# Side chains at the interface of a minibinder and an LXG protein

The target was an LXG domain-containing protein from Secundilactobacillus, and the sequence used may represent just one of its domains.

Target sequence: MKPNNMASYLPVLTQIIENTDKTGGEMNADFEQLRQAIDQDQVAGLGTETLTTIKATFQKGTDTYTQNLNQLQQASVPVRILGKHKQLVSAYRNYAEACQAMVNAIDPEQQTVDVEAFDTSEHEQENMMEKVTNAAQRIMATVM

Starting minibinder, 77 residues: SVIEEARQAILNGAKEYFKDRPNGPKQLQRYSNIIQLRFLEVVVAVEEAGGSLSEEEIKELAEKEFNELVKMLDSKQ

The predicted pose of the binder on its target:
């Protein structure tokens, strides 16, 4: 395999972007349920079993994002996009860290969510996903 | 050009996929980067081949990339 050409790199980028979207979609129903409970001040009403399930779903998604980050860090990168790739890695790392912060905000044993931490993590996920998208678009532009 | 025909084939296929689905236009926008990446897989494959691919081979690449897109979209239900 030729590790430094776009034909070898682009499938990795495609897989990461597709997997990121798929993983986000798998968590969406649980996120909407928890978001609504937070907004209605009814987190305890979900109960420990439901909160444990939601936290586990988010942890699984976060673990997937961490695996994607590792794949990006180990990718063979064409020299002409090395800087753009580093920007993608940095944004993706920040995204994964924000996702872990959201998981950490959920306490099923106490039936609580640290709402400030949860809200901050949601905002950071949105901000960093925009940066991931922009970095990916800059890499794609070098092919076009 | 055959490359532009490949781009349009993939884009039109994606539009057709979402045509009758809930929130189809919004979903098409959501996946715009992924759709573009699938087309770019065709571009880099043609460039790597150094001009040796026939028009029919390029169309087959586009069909392959569109089938992979559909497979990914179907896995999301």
């Amino acid at each position: 395999m030729k590790p430094n050409n776009m034909a070898s790199y682009l499938p990795v980028l495609t897989q990461i972007i597709e997997n990121t979207d798929k993983t986000g979609g798998e968590m969406n129903a649980d996120f909407e349920q928890l978001r609504q409970a937070i907004d209605q001040d009814q987190v305890a009403g979900l109960g420990t079993e439901t909160l444990t399930t939601i936290k586990a779903t988010f942890q699984k998604g976060t673990d997937t994002y961490t695996q994607n980050l590792n794949q990006l860090q180990q990718a063979s990168v064409p020299v002409r996009i090395l800087g753009k790739h580093k920007q993608l890695v940095s944004a993706y790392r920040n995204y994964a860290e924000a996702c872990q912060a959201m998981v950490n905000a959920i306490d099923p044993e106490q039936q609580t969510v640290d709402v400030e931490a949860f809200d901050t993590s949601e905002h950071e996920q949105e901000n960093m996903m925009e940066k991931v998208t922009n970095a990916a678009q800059r890499i794609m532009a070098t092919v076009m | 050009s055959v490359i532009e025909e490949a781009r349009q084939a993939i884009l039109n296929g994606a539009k057709e996929y979402f045509k009758d689905r809930p929130n189809g236009p919004k979903q098409l926008q959501r996946y715009s980067n992924i759709i573009q990446l699938r087309f770019l897989e065709v571009v880099v494959a043609v460039e790597e081949a150094g001009g040796s691919l026939s028009e029919e081979e390029i169309k087959e690449l586009a069909e392959k990339e569109f089938n992979e897109l559909v497979k990914m979209l179907d896995s999301k239900q």

The site was a largely helical surface formed by both ends of the target's sequence. Its nonpolar stretch included Met6, Leu10, Leu13, Ile17, Met140, Val143 and Met144, with polar Thr14 and Gln137 and acidic Glu18 and Asp21 alongside. The starting binder laid its second helix along this surface, and its third helix reached the acidic end.

All structures and all shifts in binding described here were computed, and none was checked by experiment. Each mutant was made from the incumbent, the best design up to that point, and compared with it. Changes always refer to binder residues.

## 1. L11R

L11R left predicted binding essentially unchanged. Position 11 lay in the binder's first helix, where neither leucine nor arginine made lasting contact with the target. Trading a hydrophobic side chain for a charged one probably mattered little because it had no partner across the interface. The starting design remained the incumbent.

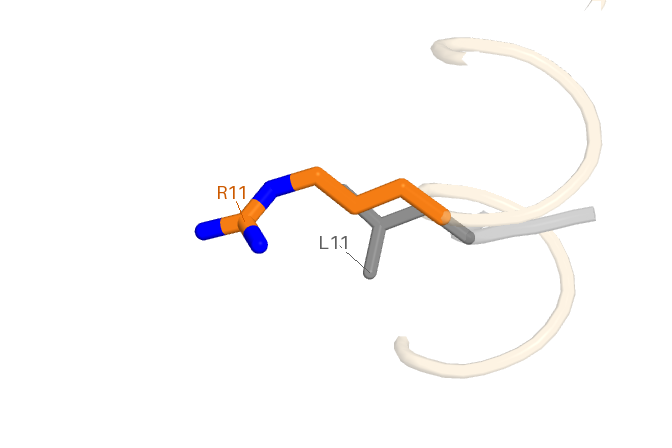
L11R in close-up, with the old side chain gray and the new one orange; target residues, blue in these views, are too distant to appear here. Throughout, dashed lines are the polar contacts of just the one model drawn; some don't hold up in repeat predictions, and the text doesn't count them.

## 2. V44W

V44W was predicted to impair binding severely. Val44, on the binder's second helix, had nestled among the target's Met6, Ala7, Leu10 and Val143. With tryptophan there, the binder could no longer be placed reliably. A space that suited valine probably could not hold a large, rigid indole ring, and the change was dropped.

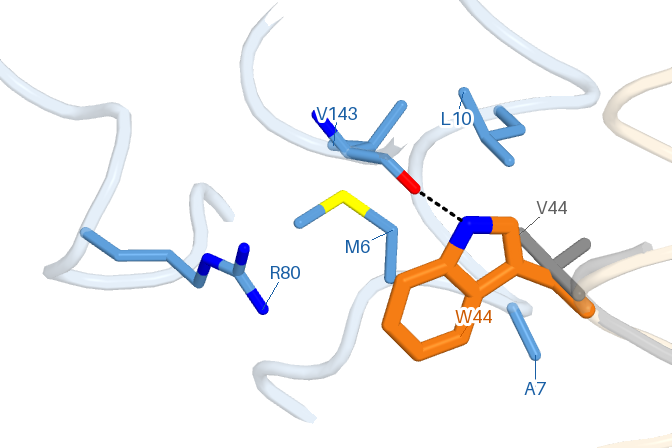
V44W beside target residues Met6, Ala7, Leu10, Arg80 and Val143.

## 3. R38K and K76Y

The mutant carrying R38K and K76Y was a much poorer predicted binder. Arg38 in the second helix had formed a salt bridge with the target's Glu18. Lys76 in the third had formed one with the target's Asp21 and hydrogen-bonded to its backbone. No dependable model of the new complex emerged.

Lysine keeps arginine's charge but lacks its flat guanidinium group, which can engage both oxygens of a carboxylate, while tyrosine gives up the charge altogether. Either change could have loosened the hold on the acidic patch, and neither was kept.

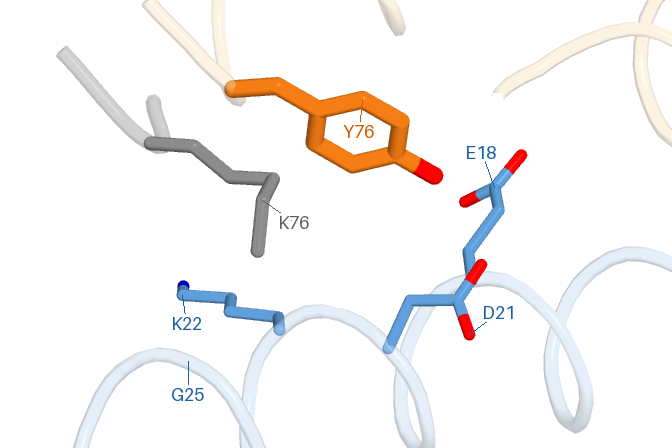
K76Y with the target's Glu18, Asp21, Lys22 and Gly25.

## 4. R30K and L40M

Predicted binding was greatly reduced by R30K with L40M. In the binder's second helix, Arg30 had paired with the target's Asp21, and Leu40 had rested against its Met140, Val143 and Met144. Both changes look conservative, yet the mutant's position on the target became uncertain. Flexible methionine may have filled the space less well than branched leucine, or lysine may have paired differently. The two effects could not be separated, and the incumbent stood.

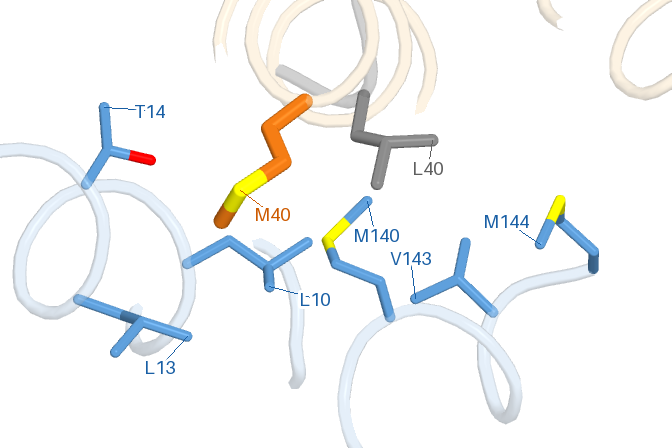
L40M among target residues including Leu10, Met140, Val143 and Met144.

## 5. E48P and M72Y

Together, E48P and M72Y were predicted to impair binding. Glu48, late in the binder's second helix, had touched the target's Ala7, whereas proline made no stable contact. In the third helix, Tyr72 kept methionine's packing against the target's Glu18 and added hydrogen bonds to that residue's backbone and to Asp21.

Elsewhere, the binder's Tyr31 lost its hydrogen bond to Asp21, Glu41 came away from the target's Pro11, and Val44 from its Val143. Proline may have distorted the helix, or tyrosine may have nudged the binder aside. The new hydrogen bonds did not make up the difference, and both changes were discarded.

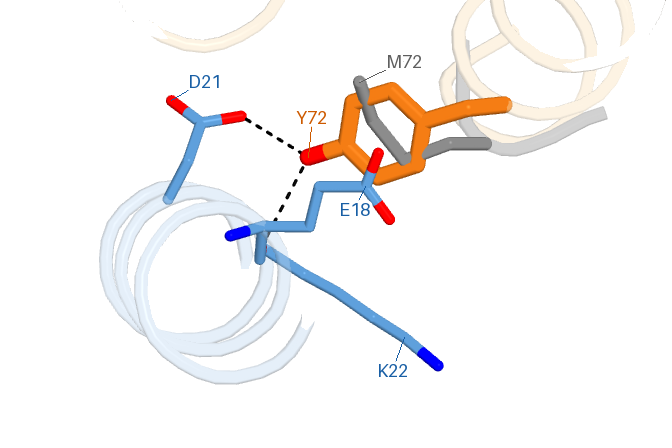
M72Y next to Glu18, Asp21 and Lys22 of the target.

## 6. Q36P and V44I

Q36P combined with V44I gave a far poorer predicted binder, with no trustworthy bound arrangement. The binder's Gln36 had lain against the target's Met140 and Met144, and Val44 against the cluster around the target's Leu10. Proline lacks the backbone NH that a helix needs, so placing it midway along the main binding helix was a plausible cause. Isoleucine's extra carbon might also have crowded position 44, but it was not tested alone. The pair was rejected.

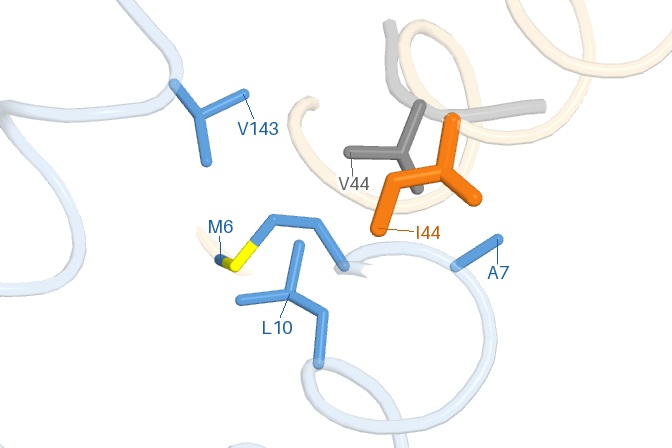
V44I overlaid on the incumbent's pose, with the target's Met6, Ala7, Leu10 and Val143.

## 7. R38L

With R38L, predicted binding was sharply reduced. Leucine could not replace the salt bridge from the binder's Arg38 to the target's Glu18, and the complex was no longer modelled with confidence. Leucine is comfortable in helices, so the loss more likely came from offering a short, nonpolar group to a carboxylate. Arginine stayed.

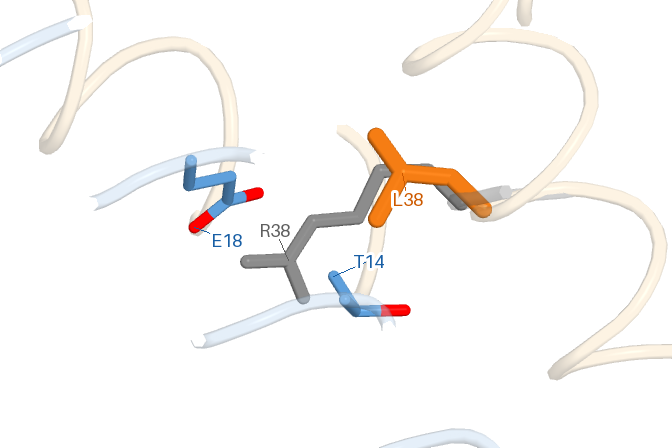
R38L superimposed on the incumbent's pose near the target's Thr14 and Glu18.

## 8. L37S and L40K

L37S and L40K were predicted to impair binding heavily. The binder's Leu37 had sat at the center of the interface, touching the target's Leu10, Leu13, Thr14, Ile17 and Met140, with Leu40 covering the neighboring patch a turn later. The mutant found no convincing seat. Serine would leave much of the central surface uncovered, and lysine would bring a charge against methionines and valine. Either could have sufficed, and both leucines were retained.

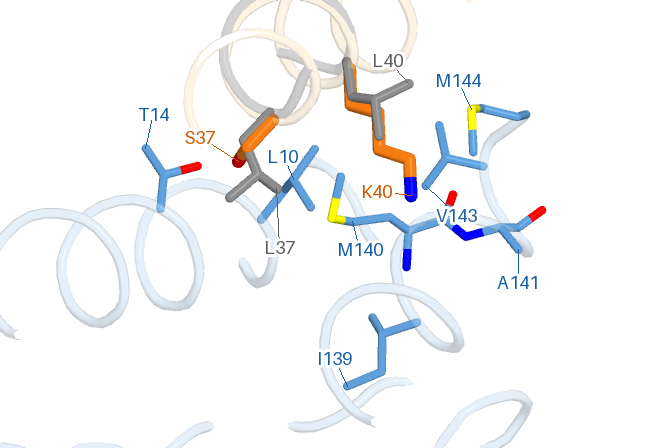
L37S and L40K laid onto the incumbent's pose, facing target residues including Leu10, Thr14, Met140, Val143 and Met144.

## 9. R38N

The R38N mutant was a much poorer predicted binder and could not be positioned with any certainty. Asparagine can donate hydrogen bonds, but it is neutral and far shorter than the arginine that had reached the target's Glu18. Taken with R38L, this suggested that polarity alone was insufficient and that position 38 needed reach, charge or both. The incumbent was unchanged.

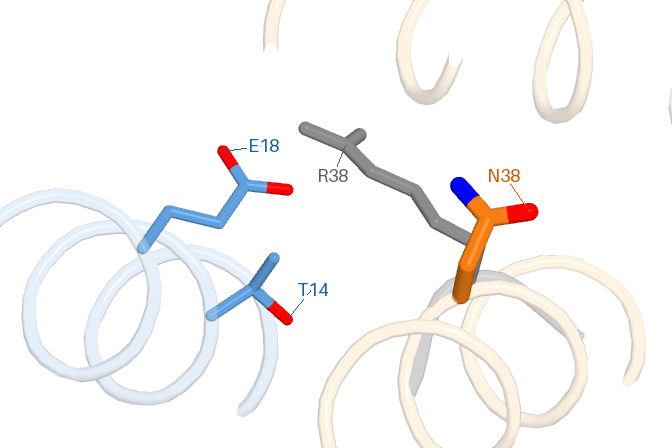
R38N mapped onto the incumbent's pose, with Thr14 and Glu18 of the target.

## 10. E47F and M72Y

Predicted binding fell steeply with E47F and M72Y. The binder's Glu47, in the second helix, had only grazed the target's Val143, while Met72 had leaned on its Glu18. The modelling settled on no reliable complex. Since Tyr72 had been compatible with a bound arrangement in mutant 5, the bulky phenylalanine was a reasonable suspect, although the faint original contact explained little. Neither change was carried forward.

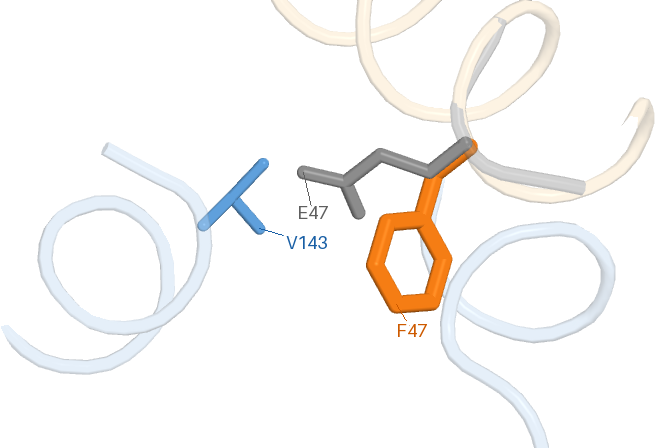
E47F placed on the incumbent's pose beside the target's Val143.

## 11. E41D

E41D was predicted to impair binding drastically. The binder's Glu41 had done two jobs, packing against the target's Leu10 and Pro11 and hydrogen-bonding to its Thr14. With aspartate, the binding geometry was unresolved. Removing a methylene preserves the charge but leaves less hydrocarbon for packing, and it may have drawn the carboxylate away from Thr14 and toward nonpolar neighbors. Aspartate also favors helices less. Glutamate was kept.

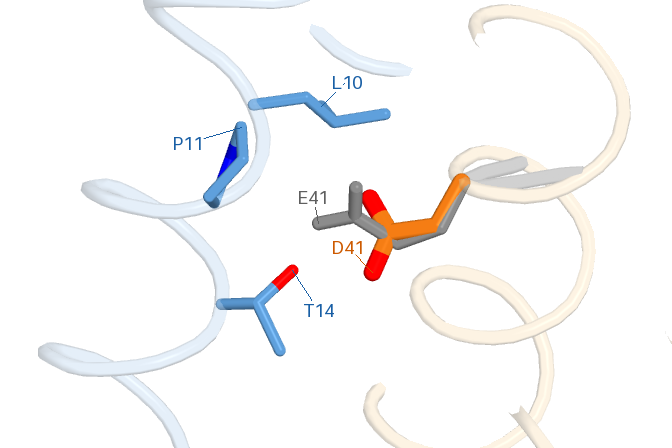
E41D overlaid on the incumbent's pose, with the target's Leu10, Pro11 and Thr14.

## 12. R30M and Y31S

Predicted binding was improved by R30M together with Y31S. Early in the binder's second helix, Arg30 had made a salt bridge to the target's Asp21, and Tyr31 had packed against and hydrogen-bonded to the same residue. Neither replacement touched the target consistently. The binder's Ile34 gained contact with Asp21 and lost it with the target's Ile17.

These contacts did not explain the gain, and neither change could be credited alone. They did suggest that this salt bridge, unlike the one to Glu18, was dispensable. The mutant became the incumbent.

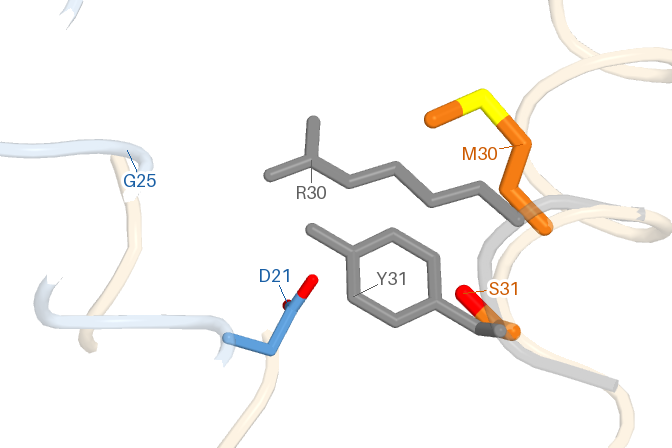
R30M and Y31S near the target's Asp21 and Gly25.

## 13. L40F

L40F made the new incumbent a far poorer predicted binder. The binder's Leu40 had fitted against the target's Met140, Val143 and Met144, but phenylalanine yielded no credible placement. Because the side chain remained hydrophobic, shape or size was the likely problem. The methionine and lysine mutants agreed with a preference for leucine here, though each had carried a second change. Leu40 stayed.

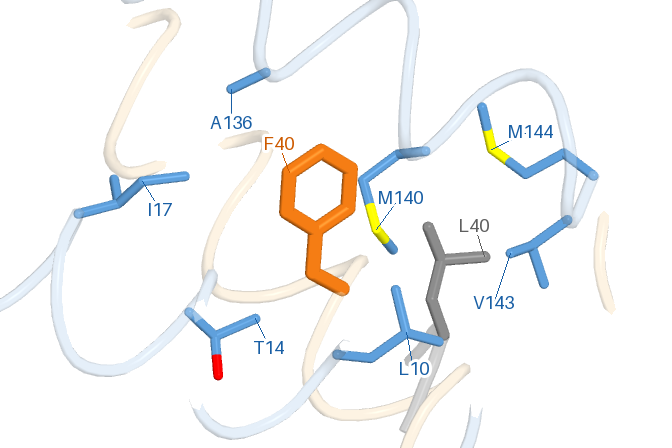
L40F surrounded by target residues including Leu10, Met140, Val143 and Met144.

## 14. S31Y and N33L

With S31Y and N33L, predicted binding was greatly improved. Restoring the binder's Tyr31 recovered the packing and hydrogen bond to the target's Asp21 that serine had lacked. The binder's Asn33 had engaged only the target's Gln137, through packing and a hydrogen bond. Leucine gave up that bond but spread across Ile17, Thr133, Ala136, Gln137 and Met140, apparently extending the hydrophobic core.

Other contacts shifted too. The binder's Arg7 met the target's Met144, Lys26 formed a salt bridge with its Glu126, and Gln29 hydrogen-bonded to its Thr133. Packing was lost between binder Leu37 and target Leu10, Val43 and Val143, and Met72 and Glu18. Leu33 offered an attractive explanation, but the returning tyrosine may have shared the credit. Both changes entered the incumbent, alongside Met30.

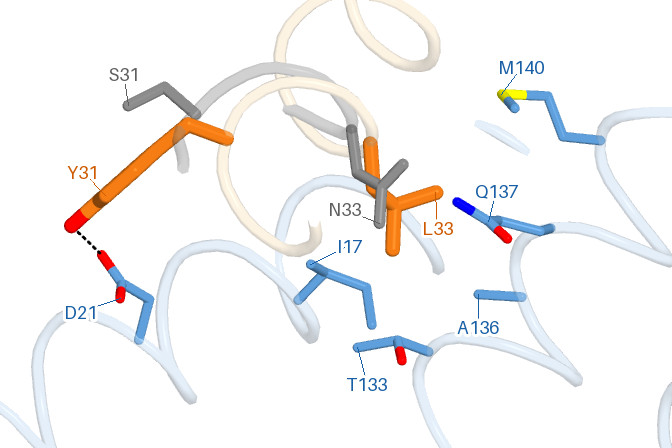
S31Y and N33L with the target's Ile17, Asp21, Thr133, Ala136, Gln137 and Met140.

## 15. Q36M and E41L

The mutant with Q36M and E41L was a poorer predicted binder. The binder's Met36 reached the target's Met144 as well as Met140, which glutamine already touched. Leu41 packed on the target's Leu10, Pro11 and Thr14, but could not make glutamate's hydrogen bond to Thr14.

Farther away, the binder's Met72 regained the target's Glu18 and Lys76 its salt bridge to Asp21. However, binder Arg7 left target Met144, and the hydrogen bonds from Gln29 to Thr133 and Tyr31 to Asp21 disappeared. The added nonpolar contact seemingly failed to repay these losses, and the pair was set aside.

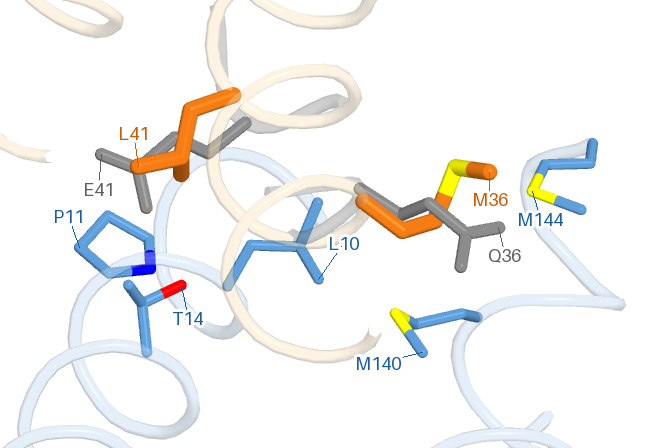
Q36M and E41L against the target's Leu10, Pro11, Thr14, Met140 and Met144.

## 16. L69V

L69V was predicted to improve binding. Position 69 lay in the binder's third helix, and neither leucine nor valine had a persistent partner on the target, so direct contacts gave no explanation. The smaller side chain may have altered how the binder's own helices settled together. This mutant became the incumbent.

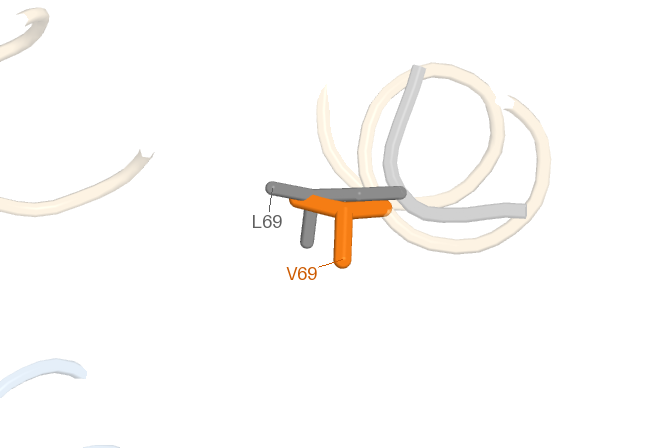
L69V, with no target residue near enough to be drawn.

## The resulting design

Mutant 16 was the best design overall. It carried R30M, N33L and L69V, with Tyr31 back as it began. It was a far better predicted binder than the starting design, and its interface was modelled with confidence.

Final sequence: SVIEEARQAILNGAKEYFKDRPNGPKQLQMYSLIIQLRFLEVVVAVEEAGGSLSEEEIKELAEKEFNEVVKMLDSKQ

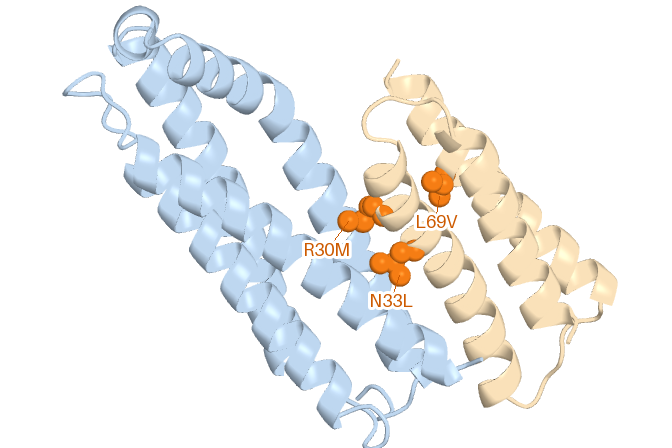
The whole final complex, with the target pale blue, the binder pale orange and the side chains that differ from the start as orange spheres.

## What the target favored

The predictions favored a binder helix presenting a row of modestly sized aliphatic side chains. Leu33, Ile34 and Leu37 gathered around the target's Ile17, with both leucines also reaching Met140. Leu40 covered the target's Met140, Val143 and Met144, and Val44 fitted among its Met6, Ala7, Leu10 and Val143.

Beside that row, the models preferred specific polar partners: arginine at binder position 38 for the target's Glu18, and glutamate at 41 for its Thr14. The best design also hydrogen-bonded through Tyr31 to the target's Asp21, Gln29 to its Thr133 and Asn134, and Glu48 to its Asn5. Position 30 did not need a charge, and methionine there ultimately packed on Asp21.

The clearest things to avoid, according to the predictions, were large aromatic rings at 40 and 44, short neutral residues at 38, and aspartate at 41. Paired changes also argued, less conclusively, against proline in the binding helix, polar or charged residues at 37 and 40, and giving up the hydrogen bond to Thr14 for more hydrophobic surface.